Scientist: The target is the YopX protein domain-containing protein from Schleiferiaceae.

Target sequence: MFGEKRYRLRIDDKIVGYKRVMSESYEFYSRNGLWWSGHQLYYKQIDEYSGLKDRNNQHLYELDIVEYRIDTGIERKGVILWNTKDKCFCIKDLEDTGYLPICVDDVYLFSSKDLKFHSYLFINPEIMERLGIKDE

Starting minibinder: DIFEEIIRRLRSKKFGGRAAKRLRALARWIAKNEGFSEEAQDDPEEVARYLEEKGNKHLLELFLKILKKD

This is the structural model for those sequences.
């Protein structure tokens, strides 16, 4: 097992807690991200941590909508998605066809200062429908 | 022009090893997703030219960001 895995736990559009996995035998749960225990929480959906925090030191998860900057100086909005083909997290731009990898072969192409949490896709159903994304 | 600035910075060779590592990673990702040849992925000017020909502005902007180190 390679390091700690972090997850956000949901029931539809409600965040119910967080999960940290240290190994197959060591799982910890928290309702608030501060107090951790071994007691499993009930959830329907799970969002994986992207490997990056934003400029405010907040963990960024799958289905987070972020403001991101690239060299044009123009801030854009995109959603963090797992790319199954490339096995990496990417940012899918909300307004055009842009699709940018966050990390390739353990090399990060963005830093925390490039990113700012904006919202969650799962509380923006109009955006989710426009992008053709299904929340399971 | 983003493409011309990329070419200028590549030819100046005044970018560090961290930028070089990031560019190689990006080039490999592009090759897997765009059908770009393995030979061309080792030449950053060819990668930039490919992106310009395809009109992929987002990836060109990321390419330039990596070169600027900011």
């Amino acid at each position: 097992m390679f390091g700690e895995k972090r997850y956000r736990l949901r029931i539809d559009d409600k965040i119910v807690g967080y999960k940290r996995v240290m190994s197959e035998s060591y799982e910890f749960y928290s309702r608030n991200g501060l107090w951790w225990s071994g007691h499993q929480l009930y959830y329907k959906q799970i969002d994986e941590y992207s490997g990056l925090k934003d400029r405010n030191n907040q963990h960024l998860y799958e289905l987070d909508i972020v403001e991101y900057r690239i060299d044009t100086g123009i801030e854009r909005k995109g959603v963090i998605l797992w790319n199954t083909k490339d096995k990496c997290f990417c940012i899918k731009d909300l307004e055009d066809t842009g699709y940018l990898p966050i990390c390739v072969d353990d090399v990060y192409l963005f830093s925390s200062k490039d990113l700012k949490f904006h919202s969650y896709l799962f509380i923006n159903p109009e955006i989710m429908e426009r992008l053709g994304i299904k929340d399971e | 022009d983003i493409f011309e600035e990329i070419i200028r910075r590549l030819r100046s060779k005044k970018f560090g090893g961290r930028a070089a590592k990031r560019l190689r990673a990006l080039a490999r990702w592009i090759a897997k997703n765009e059908g770009f040849s393995e030979e061309a992925q080792d030449d950053p000017e060819e990668v930039a030219r490919y992106l310009e020909e395809k009109g992929n502005k987002h990836l060109l902007e990321l390419f330039l960001k990596i070169l600027k180190k900011d």

The structures and effects on binding are computed estimates, untested by experiment.

What happens with R22→I and K68→Y in the binder?

Colleague: The variant ranks lower than the template, our best design so far. R22, in helix 2, hydrogen-bonds to the backbone of target Y108 and rests against L109, while K68, in helix 5, has no steady contact. Isoleucine cannot make that bond, but without a reliable pose neither substitution can be singled out.

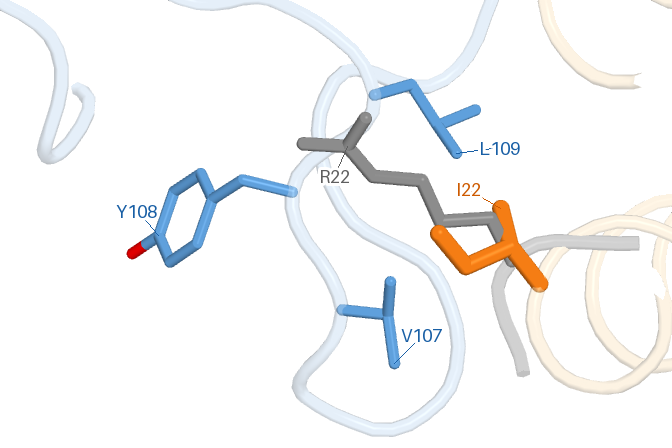
R22→I near target V107, Y108 and L109, with old side chains gray, new ones orange and target residues blue. The close-ups each come from a single predicted structure, whose polar contacts are dashed; the text follows the consensus of the predictions, so the two can differ.

Scientist: And R22→W with W29→Y?

Colleague: That pair is computed to be unfavorable. Binder W29, also in helix 2, hydrogen-bonds to target D86 and covers Y99, P101 and V104. Two interface residues change together, and their new placement is uncertain.

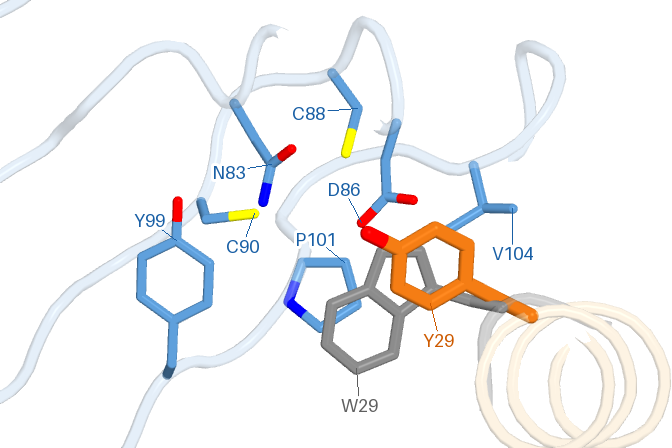
W29→Y, overlaid on the earlier pose, near target D86, Y99, P101 and V104.

Scientist: What about H58→E and E61→S in helix 5?

Colleague: The ranking is essentially unchanged, so the template stays. H58 touches target R76, G98 and L100 and hydrogen-bonds to D96. E58 bonds to Y68 and takes over the salt bridge to R76 from position 61, where serine keeps only the I70 contact. Repulsion between E58 and the target's D93 and D96 may offset any gain.

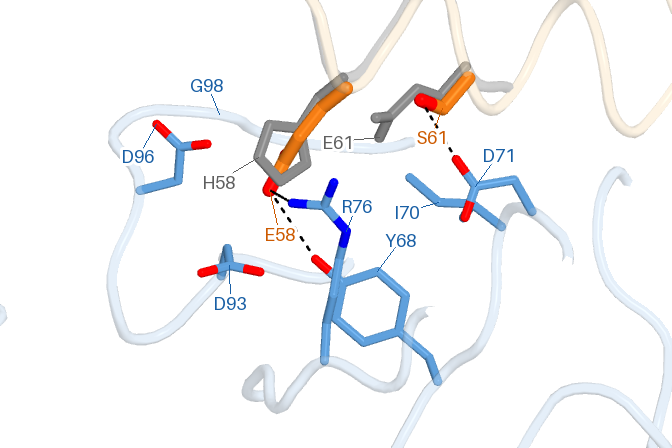
H58→E and E61→S near target Y68, I70, R76, D93 and D96.

Scientist: Suppose we combine A25→P, L26→Q, H58→Y and L59→Q.

Colleague: It ranks far lower, with no dependable pose. In the template, A25 meets target V104 and V107, L26 meets L109, and L59 meets L100. Proline may disrupt helix 2, and the glutamines put polar groups at hydrophobic contacts, though the effects cannot be separated.

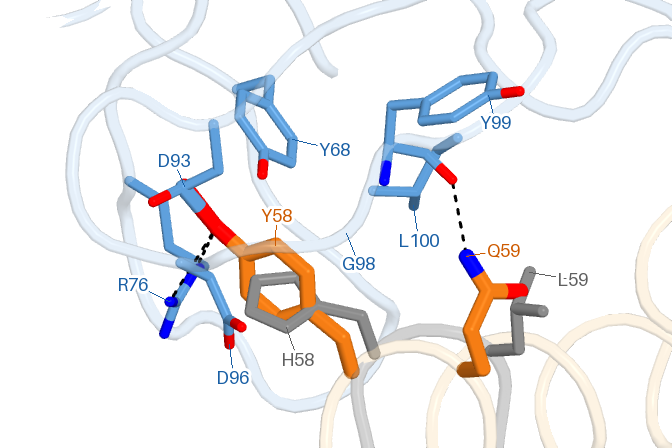
H58→Y and L59→Q near target R76, D96 and L100.

Scientist: How does L62→K fare alone?

Colleague: It is computed to be unfavorable. Binder L62, in helix 5, lies against target F110. The lysine cannot be placed reliably, but a charge probably suits that nonpolar spot poorly.

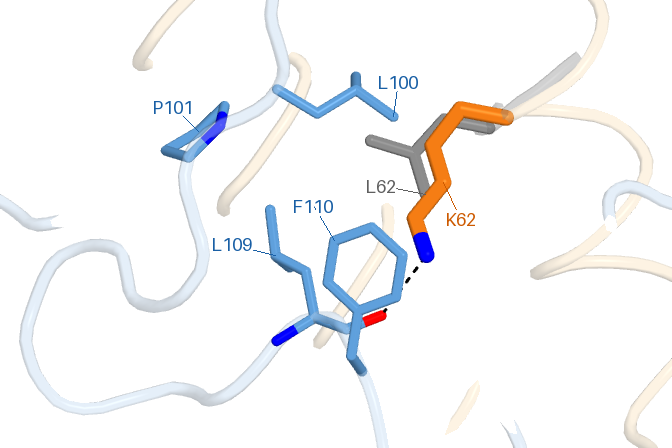
L62→K near target L100, P101, L109 and F110.

Scientist: And L26→I with L64→A?

Colleague: This variant ranks lower, and its docking is unclear. L26 touches target L109, while L64, in helix 5, has no lasting partner on the target. Either a changed shape at 26 or poorer packing within the binder could be responsible.

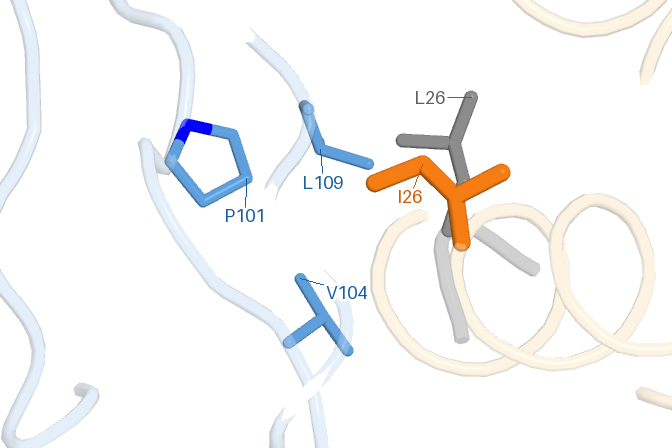
L26→I near target P101, V104 and L109.

Scientist: What does L59→W do?

Colleague: The substitution is computed to be unfavorable. Leucine nestles against target L100, and the much larger indole may not fit, although no trustworthy pose shows a clash.

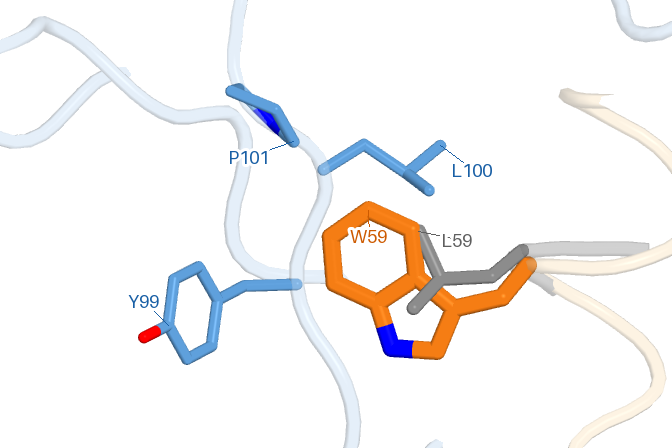
L59→W near target Y99, L100 and P101.

Scientist: And L59→W together with L64→Y?

Colleague: Again it ranks below the template, with the complex unresolved. Tyrosine at a position without steady target contact does not compensate for replacing the leucine beside target L100.

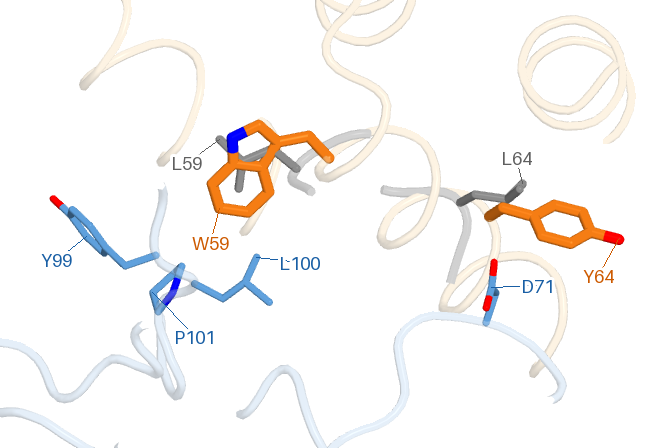
L59→W and L64→Y with target D71, Y99, L100 and P101.

Scientist: What about A25→F?

Colleague: Phenylalanine is computed to be unfavorable there. Alanine's methyl group sits against target V104 and V107, so I suspect a ring lacks room. Its actual placement is uncertain.

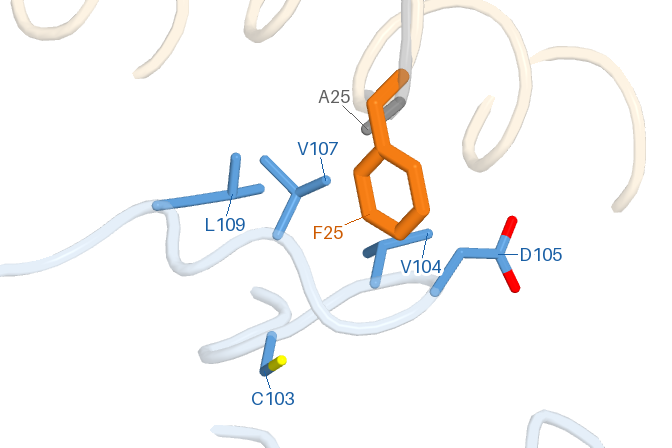
A25→F, overlaid on the earlier pose, near target V104, D105 and V107.

Scientist: And K65→A with I66→S in helix 5?

Colleague: They rank lower and yield no convincing pose. K65 lies along target I70 and forms a salt bridge with D114, while I66 only grazes L109. Losing the charge pair is a plausible cause, but serine could also unsettle the helix.

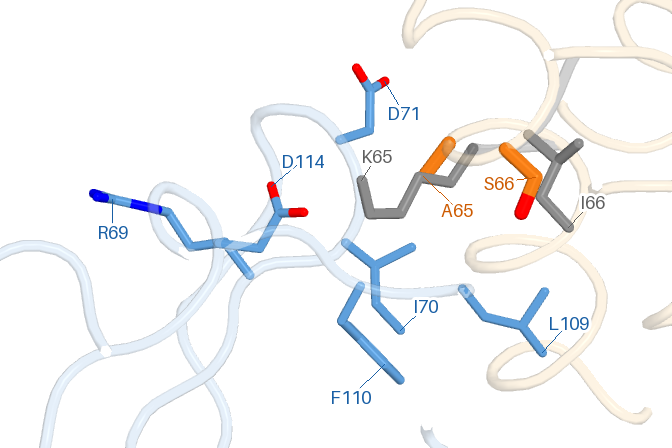
K65→A and I66→S near target I70, L109 and D114.

Scientist: How about H58→L?

Colleague: It ranks higher and becomes the template. Leucine gives up the hydrogen bond to target D96, keeps R76, G98 and L100, and adds I70. Nonpolar packing seems to be worth more here than that bond.

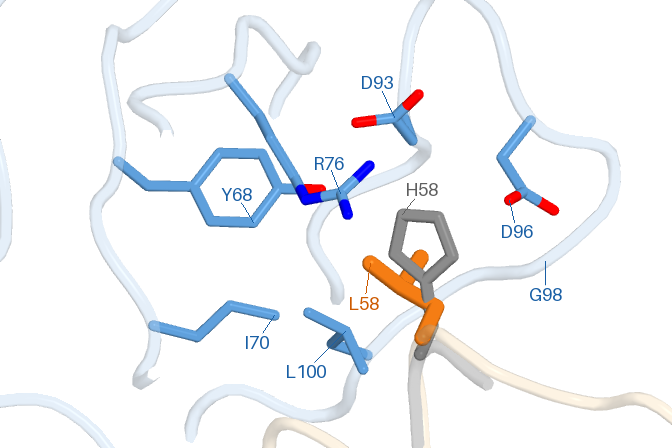
H58→L near target I70, R76, D96, G98 and L100.

Scientist: What does K21→W do in helix 2?

Colleague: It is computed to be unfavorable. Both side chains touch target V107, and binder L58 trades G98 for D96. These contacts do not explain the drop.

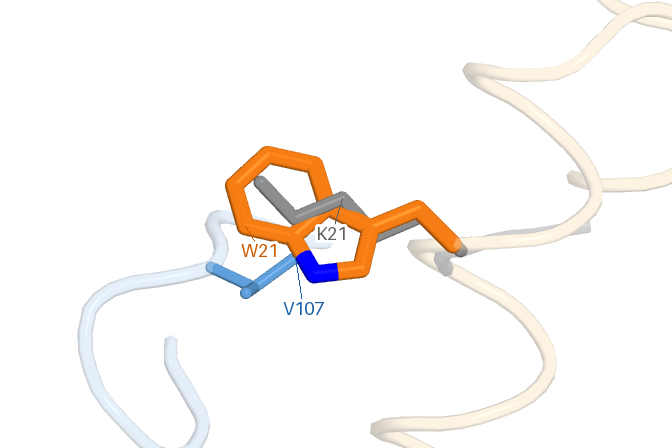
K21→W beside target V107.

Scientist: Now take K21→S, R22→V, L26→F and L58→I together.

Colleague: The variant ranks about level, and the template is kept. S21 loses target V107, which V22 retains while losing Y108 and L109. F26 shifts from L109 to P101, and I58 exchanges I70 and G98 for D93 and D96. Elsewhere, binder L62 picks up L109 and K69 loses its salt bridge to target D114. Gains and losses may cancel, and the Y108 bond appears dispensable in this combination.

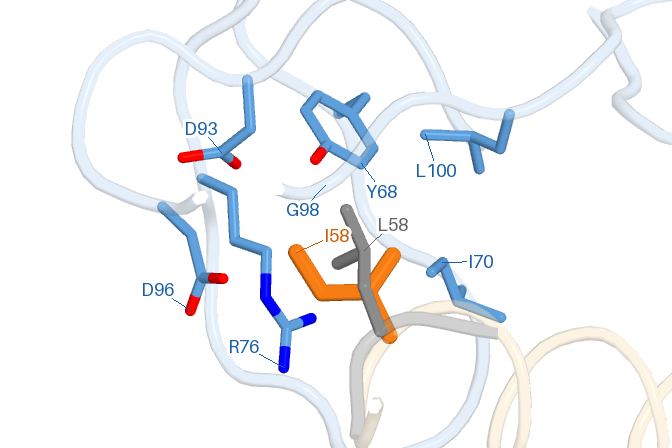
L58→I near target I70, R76, D93, D96 and L100.

Scientist: And R22→H with L58→V?

Colleague: That ranks lower, with no well-defined pose. Both side chains are shorter, so they might fall short of target L109 and I70, respectively. Either could be the cause.

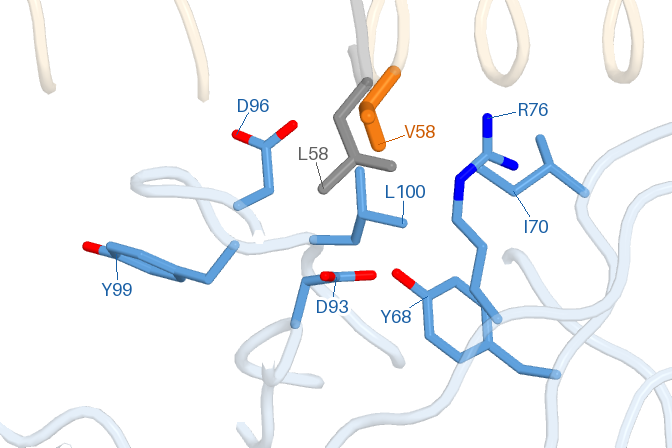
L58→V near target I70, R76 and L100.

Scientist: What about K32→R in helix 2?

Colleague: It is computed to be favorable and is carried forward. Lysine has no persistent target contact, whereas arginine forms a salt bridge with target D105. The charge is the same, so the longer reach and broad guanidinium group probably make the difference.

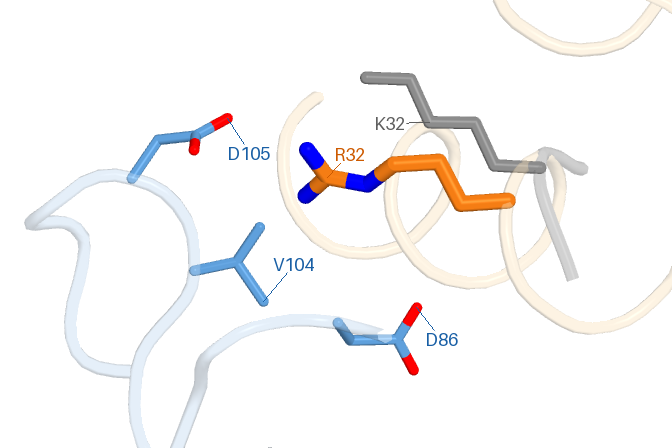
K32→R near target D86, V104 and D105.

Scientist: And R22→K with W29→F?

Colleague: The pair ranks higher, giving a new template. K22 keeps target L109 without the Y108 bond. F29 loses the D86 hydrogen bond and Y99, but still touches D86, C90, P101 and V104 and adds C88. A smaller, nonpolar ring may suit this patch, though neither substitution is tested alone.

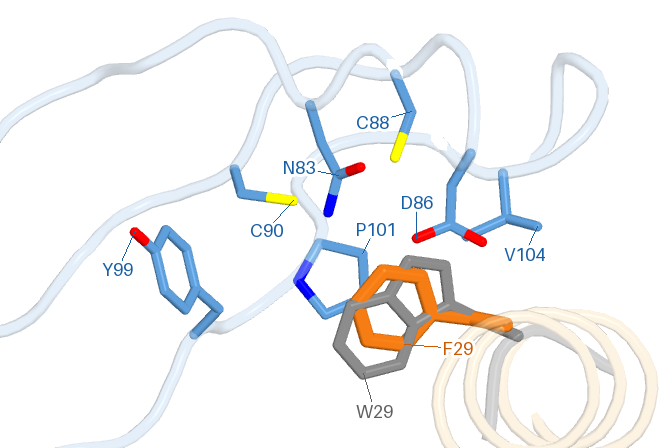
W29→F near target D86, C88, C90, P101 and V104.

Scientist: What about E46→A, N56→Q, E61→R and K68→R?

Colleague: Together they are computed to be favorable and are adopted. Position 46, in helix 4, and loop position 56 have no steady target contact before or after. E61 touches target I70 and T72 and pairs with R76. R61 keeps I70 and pairs with D71 instead, despite the like charge of R76 nearby. Position 68 gives up its own bridge to D71, and binder L62 gains target P101. With such mixed exchanges, the contacts do not pinpoint the benefit.

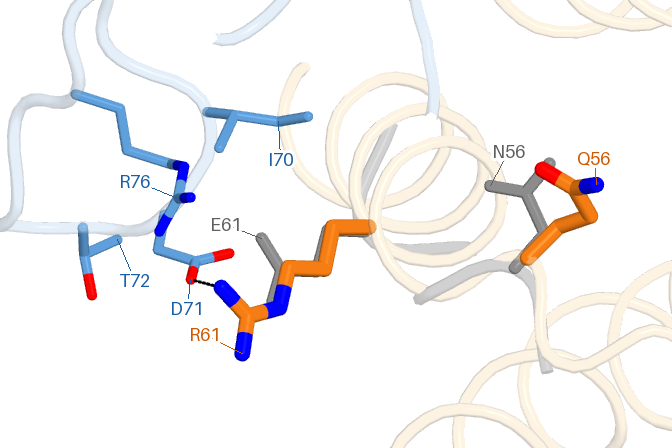
E61→R and N56→Q with target I70, D71, T72 and R76.

Scientist: Which design comes out best overall?

Colleague: That last variant, which ranks far higher than the start and has a confidently predicted interface. It carries R22→K, W29→F, K32→R, E46→A, N56→Q, H58→L, E61→R and K68→R.

Final sequence: DIFEEIIRRLRSKKFGGRAAKKLRALARFIARNEGFSEEAQDDPEAVARYLEEKGQKLLLRLFLKILRKD

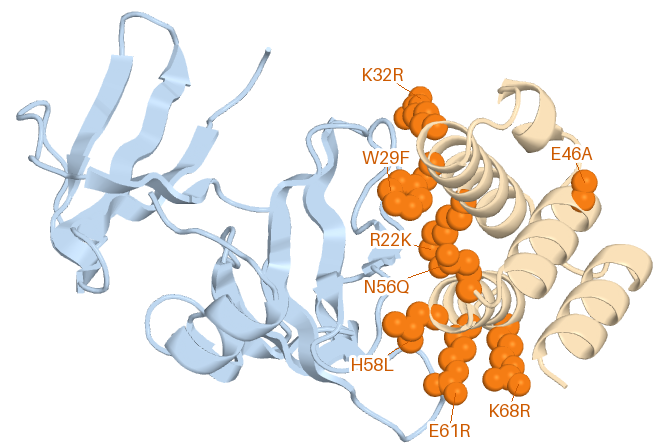
The final complex, with the target pale blue, the binder pale orange and side chains differing from the start as orange spheres.

Scientist: So what does this target want from a binder?

Colleague: The predictions favor a hydrophobic center built from helices 2 and 5. In helix 2, that means a small A25 against target V104 and V107, L26 against P101 and L109, and F29 over C88, C90, P101 and V104. In helix 5, leucines at 58, 59 and 62 gather around target L100, with L62 also reaching F110.

Around that center, they favor long, positive side chains. Binder R28 and R32 pair with target D105, R61 with D71, and K65 and K69 with D114, while K21 and K22 lie against V107 and L109. The preferences at 22, 26, 29, 61 and 65 are less certain, since those positions only change alongside others.

The clearest things to avoid are bulky aromatics at binder positions 21, 25 and 59, and lysine at 62.